# Substitution analysis of a nanobody designed against TON_1344

The starting design is a 118-residue nanobody (VHH) modelled against a largely helical patch of the UPF0200 protein TON_1344 from Thermococcus onnurineus. All structures and binding effects described here are computed and await experimental confirmation.

Target sequence: MIIIVTGMPGSGKSKIVKEFEKRGVPSVSMGDVVREETAKRGLELTKENVAKVSIRLRQELGQNAVAKLAVEKVRELLRKNKVVVIDGVRSLDEVGTFRSAFPGEEIIIVAVHTPPHMRFERLKARGRHDDPQSWEDFEERDWKELKFGIGNVIAMADYMIVNDCPKEEYERRVQELVEKILAEH

Starting nanobody: QVQLQESGGGLVQAGGSLRLSCTTSGFFLSNAMLSWFRQAPGEEREFVGRIIGFGGSTRYADSVKGRFTISRDNAKNTFYLQMNSLKTEDTAVYYCAAEILGSDGEYWGQGTQVTVSS

Numbering is sequential along each chain and follows no antibody scheme. Nanobody Met33 (CDR1), Ile52 (CDR2) and Leu101 (CDR3) surround target Trp143. In CDR2, Arg50, Ser57 and Arg59 face an acidic stretch of the target comprising Glu136, Asp137, Glu139 and Glu140, while Glu99 in CDR3 pairs with target Lys147. All substitutions are in the nanobody. Each mutant is built from and compared with the reference, meaning the best design so far.

(1) The first mutant combines p.Ile52His, p.Gly55Tyr and p.Glu99Trp. In the reference, Ile52 rests against target Glu139 and Trp143, Gly55 grazes target Glu139, and Glu99 forms a salt bridge with target Lys147. The mutant ranks far worse and is discarded. Its pose is too uncertain to assign contacts. Loss of a charge pair and crowding by large rings are plausible causes, but they cannot be separated.

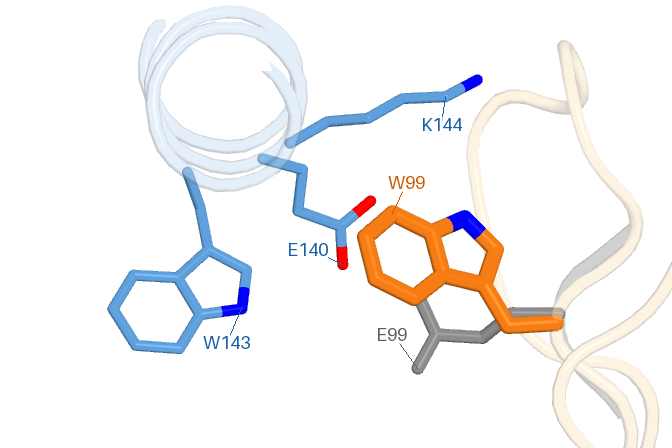
Substitution p.Glu99Trp near target Glu140, Trp143 and Lys144, with the reference overlaid on the mutant pose (old side chain gray, new side chain orange, target residues blue). The close-ups each come from a single predicted structure, whose polar contacts are dashed; a bond that most other predictions lack is treated as absent in the text.

(2) Substitutions p.Ser57Pro, p.Gly102Ser and p.Ser103Thr are made together. Ser57 lies against target Glu136 and hydrogen-bonds to target Glu139 through both backbone and side chain. Gly102 has no stable partner, and Ser103 only brushes target Lys147. The combination is predicted to be strongly deleterious and yields no reliable pose. Proline has neither an amide hydrogen nor a hydroxyl, so loss of the bonds to Glu139 may contribute.

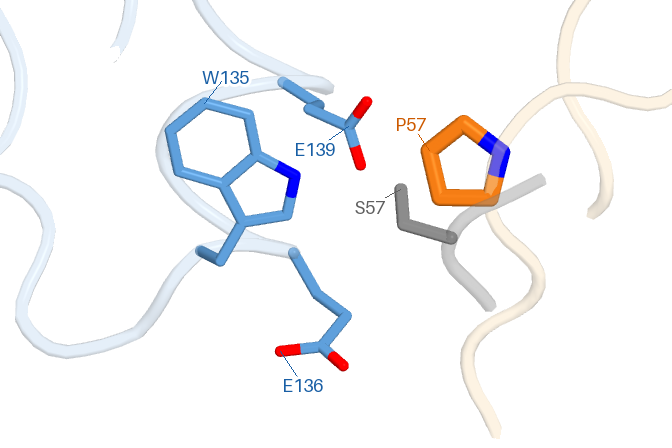
Substitution p.Ser57Pro beside target Trp135, Glu136 and Glu139.

(3) This mutant carries p.Ala32Phe, p.Arg50Lys and p.Glu99Ile. Ala32 makes marginal contact with target Trp143. Arg50 hydrogen-bonds to the backbone of target Glu136 and lies along target Glu140 in a salt bridge, while Glu99 pairs with target Lys147. The mutant underperforms in silico, and its placement is unresolved. Lysine keeps the charge but offers fewer hydrogen bonds than arginine, and isoleucine cannot form a salt bridge; either could matter, as could the bulk at position 32.

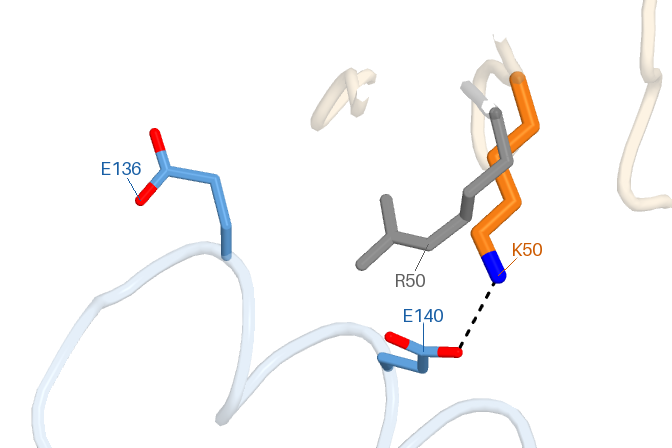
Substitution p.Arg50Lys with target Glu136 and Glu140.

(4) Here p.Ser57Pro is combined with p.Leu34Val and p.Ile100Leu. Ser57 supplies hydrogen bonds to target Glu139, whereas Leu34 has no persistent target contact and Ile100 only skims target Trp143 and Lys147. The mutant ranks worse, with no dependable model of its interface. Both mutants containing Pro57 fall behind, which casts suspicion on proline without isolating it.

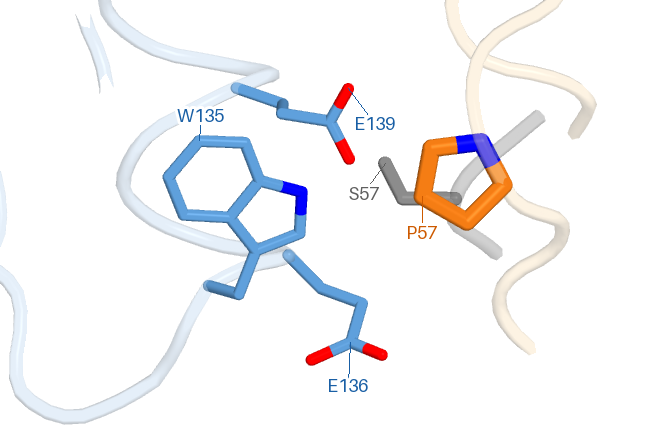
Target Trp135, Glu136 and Glu139 around the p.Ser57Pro substitution.

(5) Two tyrosines enter through p.Met33Tyr and p.Ile52Tyr. Both original residues pack against target Trp143, and Ile52 also meets target Glu139. The pair underperforms by a wide margin in silico, and no binding mode is well defined. The space around the tryptophan may be too tight for two additional rigid rings.

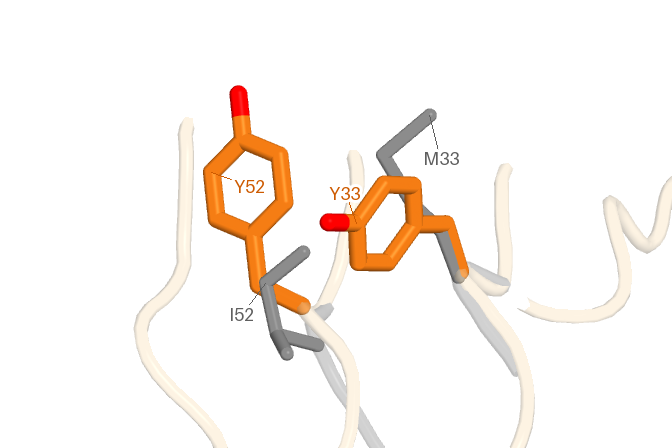
Substitutions p.Ile52Tyr and p.Met33Tyr, with the reference overlaid on the mutant pose and no target residue within drawing distance.

(6) The next mutant pairs p.Asn31Leu with p.Arg59Tyr. Asn31 touches target Trp143 lightly, and Arg59 forms salt bridges with target Asp137 and Glu140. The change is predicted to be deleterious, so the starting design remains the reference. New contacts cannot be assigned with confidence, although removing a positive charge opposite two carboxylates is a reasonable explanation.

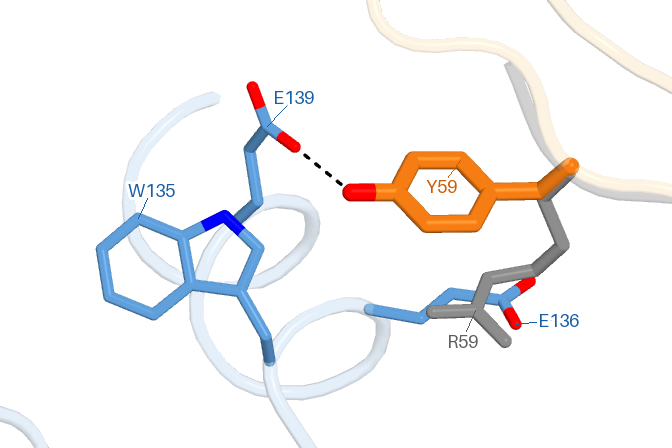
Substitution p.Arg59Tyr near target Trp135, Glu136 and Glu139, with the reference overlaid on the mutant pose.

(7) Substitutions p.Met33Leu, p.Gly55Ser and p.Thr58Ala alter CDR1 and CDR2. Met33 sits against target Trp143, while Gly55 and Thr58 graze target Glu139 and Glu136, respectively. The mutant ranks slightly better and becomes the reference. Leu33 retains the tryptophan contact, and Ser55 adds a hydrogen bond to target Glu139, a possible source of the gain because a small hydroxyl suits a carboxylate. Nanobody Glu99 gains a salt bridge to target Lys144 and packing on target Lys147. Against this, nanobody Arg50 approaches the like charge of Lys144, Ile52 loses its packing on Trp143, and Ser57 loses its backbone bond to Glu139.

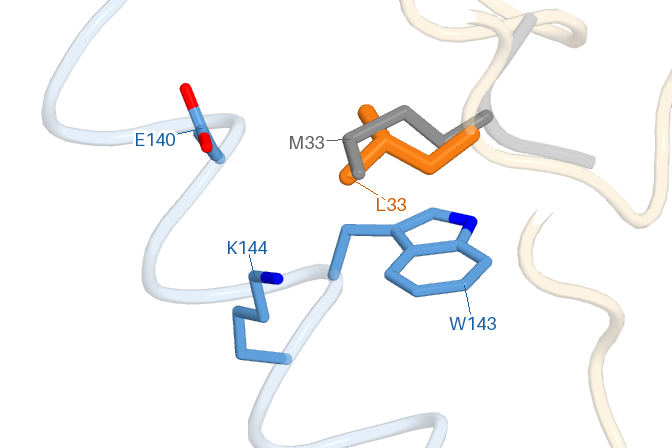
Substitution p.Met33Leu with target Glu140, Trp143 and Lys144.

(8) The reversions p.Leu33Met and p.Ala58Thr replace a leucine resting on target Trp143 and an alanine just reaching target Glu136. They are predicted to be about neutral, and the reference is kept. Met33 contacts target Glu140 and Trp143, while nanobody Arg50 regains its bond to the Glu136 backbone and is no longer close to target Lys144. Because this mutant differs from the starting design only by Ser55, that serine probably accounts for the slight gain in mutant 7.

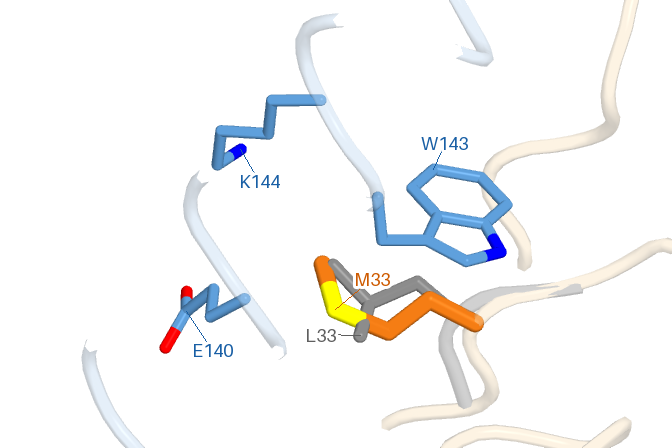
Substitution p.Leu33Met beside target Glu140, Trp143 and Lys144.

(9) In CDR3, p.Gly102Leu accompanies p.Ser103Asp. Gly102 lacks a consistent target contact, and Ser103 lies at the edge of target Lys147. This mutant outperforms the reference in silico, and both substitutions are carried forward. Leu102 forms a main-chain hydrogen bond with the backbone of target Lys147, Asp103 stays peripheral, and nanobody Ile52 again packs on target Trp143. Leucine is less flexible than glycine and may hold the loop in a bonding conformation, although a contribution from the aspartate's charge is not excluded.

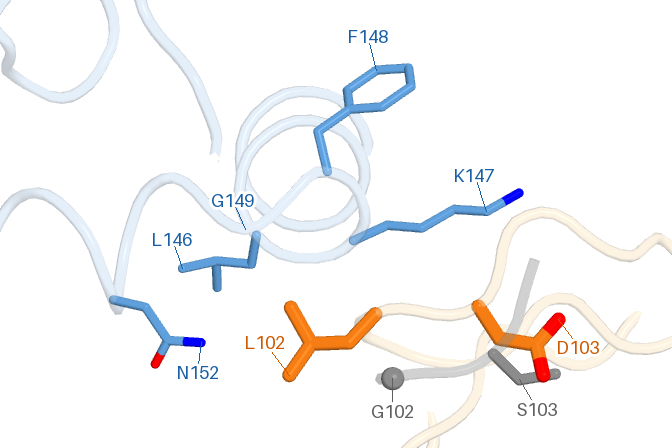
Substitutions p.Gly102Leu and p.Ser103Asp with target Leu146, Lys147, Phe148, Gly149 and Asn152.

(10) Three starting residues return through p.Leu33Met, p.Ser55Gly and p.Leu102Gly. In the reference, Leu33 contacts target Glu140 and Trp143, Ser55 bonds to target Glu139, and Leu102 bonds to the backbone of target Lys147. The mutant ranks far worse and is dropped. Both hydrogen bonds disappear, as do the salt bridge from nanobody Glu99 to target Lys144 and some packing by Arg50 and Ile52. New packing by nanobody Phe54 and Ser57 apparently does not compensate. Since Met33 is tolerated in mutant 8, the glycines are the likelier cause.

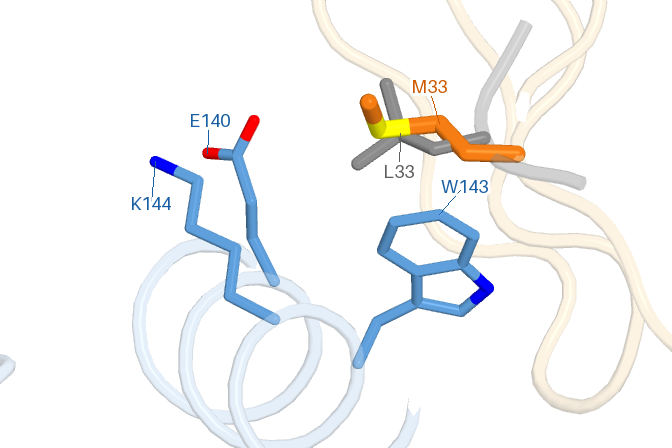
Target Glu140, Trp143 and Lys144 around the p.Leu33Met substitution.

(11) Each CDR receives one substitution: p.Ala32Gly, p.Ser57Thr and p.Asp104Ile. Ala32 and Asp104 only brush target Trp143 and Gln63, respectively, and Ser57 hydrogen-bonds to target Glu139. The set is predicted to be beneficial and provides the new reference. Thr57 keeps the hydrogen bond and also packs against target Glu136, Ile104 settles on target Gln63, and Gly32 remains marginal. Nanobody Leu33 and Ile52 lose their packing on target Glu140 and Trp143, respectively. Added nonpolar surface at positions 57 and 104 may explain the net gain, but neither is tested alone.

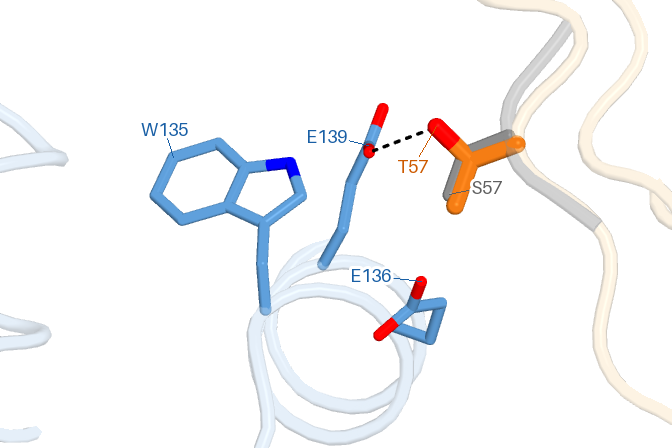
Substitution p.Ser57Thr with target Trp135, Glu136 and Glu139.

(12) This mutant introduces p.Leu33Phe, p.Arg50Tyr and p.Phe54Glu. Leu33 and Phe54 both lie against target Trp143 in the reference, and Arg50 is salt-bridged to target Glu140. The predicted effect is strongly deleterious. Phe33 contacts target Glu140 and Trp143, Tyr50 exchanges the salt bridge for a hydrogen bond, and Glu54 makes no lasting contact. Removing a positive charge and adding a negative one opposite an acidic helix is probably costly, as may be the loss of the ring at position 54.

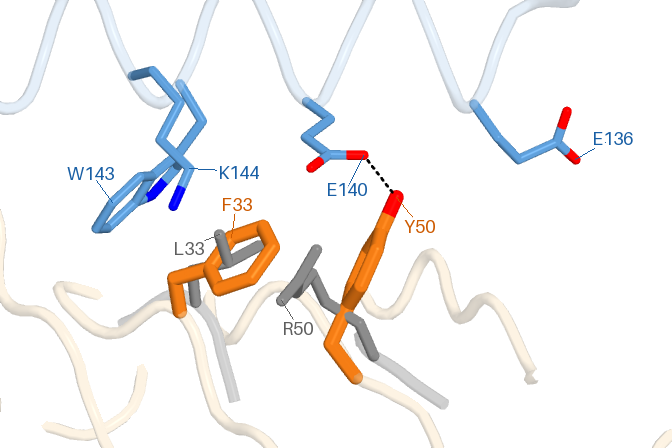
Substitutions p.Leu33Phe and p.Arg50Tyr with target Glu136, Glu140, Trp143 and Lys144.

(13) Substitutions p.Ile100Leu, p.Leu102Gly and p.Ile104Asp all fall in CDR3. Ile100 skims target Trp143 and Lys147, Leu102 bonds to the Lys147 backbone, and Ile104 rests on target Gln63. The mutant underperforms in silico and is not retained. Leu100 stays marginal, while the backbone bond and the Gln63 packing are lost. Nanobody Glu99 also loses its bridge to target Lys144 and its packing on Lys147, and Phe54 no longer packs on Trp143. As in mutant 10, Gly102 coincides with fewer Glu99 contacts, suggesting a looser loop.

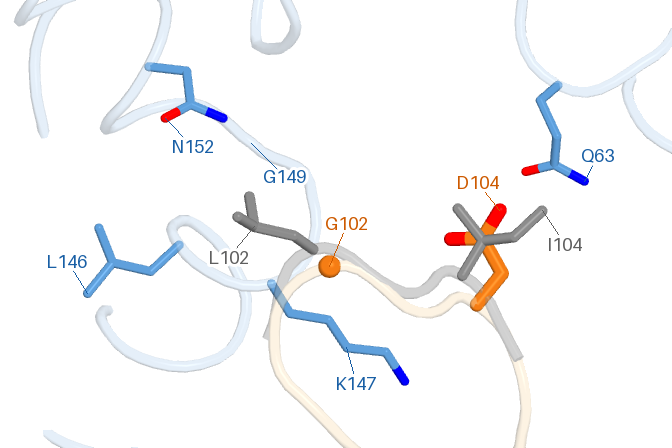
Substitutions p.Leu102Gly and p.Ile104Asp with target Gln63, Leu146, Lys147, Gly149 and Asn152.

(14) Here p.Phe54Tyr is paired with p.Ile104Asp. Phe54 contacts target Trp143, and Ile104 contacts target Gln63. The mutant ranks slightly worse, leaving the reference unchanged. Tyr54 preserves the tryptophan contact, but Asp104 only grazes target Gln63 and Lys147, and nanobody Glu99 loses its packing on Lys147. The small deficit is consistent with a modest role for Ile104 and suggests that Asp104 alone does not explain mutant 13.

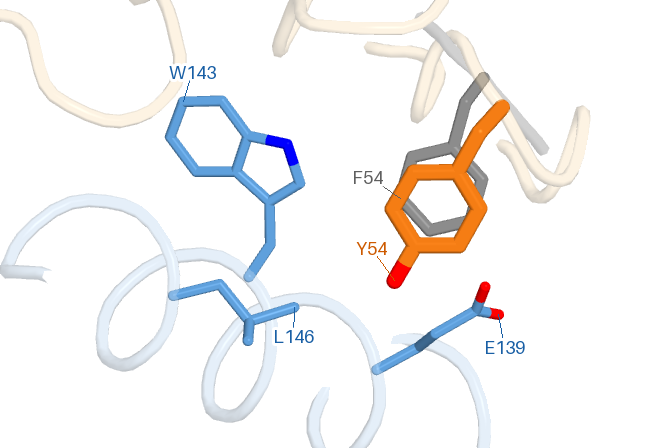
Substitution p.Phe54Tyr with target Glu139, Trp143 and Leu146.

The best design overall is mutant 11, which carries p.Ala32Gly, p.Met33Leu, p.Gly55Ser, p.Ser57Thr, p.Thr58Ala, p.Gly102Leu, p.Ser103Asp and p.Asp104Ile. It ranks far better than the starting design, and its interface is predicted with moderate confidence.

Final nanobody: QVQLQESGGGLVQAGGSLRLSCTTSGFFLSNGLLSWFRQAPGEEREFVGRIIGFSGTARYADSVKGRFTISRDNAKNTFYLQMNSLKTEDTAVYYCAAEILLDIGEYWGQGTQVTVSS

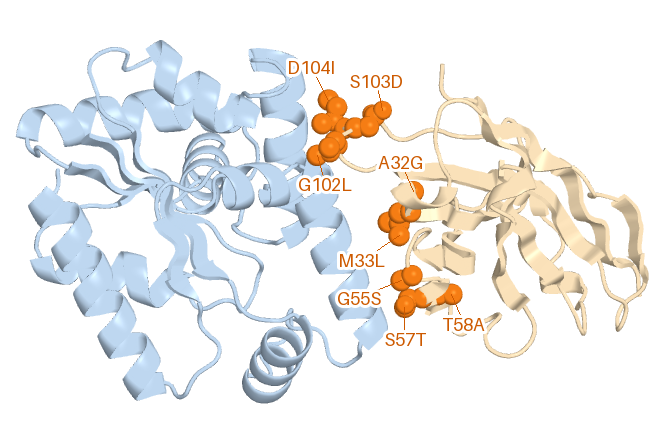
The final complex, with the target pale blue, the nanobody pale orange and side chains that differ from the start as orange spheres.

The predictions favor a binder that matches three neighboring surfaces. Opposite the target's acidic stretch, they favor arginines at nanobody positions 50 and 59, which together pair with target Asp137 and Glu140, and small hydroxyl residues at 55 and 57, which bond to target Glu139. Around target Trp143 and Leu146, they favor nonpolar packing from leucine or methionine at 33, an aromatic ring at 54 and leucine at 101, with Ile52 alongside on target Glu139. At target Lys144 and Lys147, they favor glutamate at 99 and a backbone hydrogen bond from Leu102, while Ile104 adds an apparently smaller contact with target Gln63. They disfavor proline at 57, a return to glycine at 55 and 102, rings at 33 and 52, and loss of the charges at 50, 59 and 99. These cautions come from combined substitutions, so the share of each position remains an inference.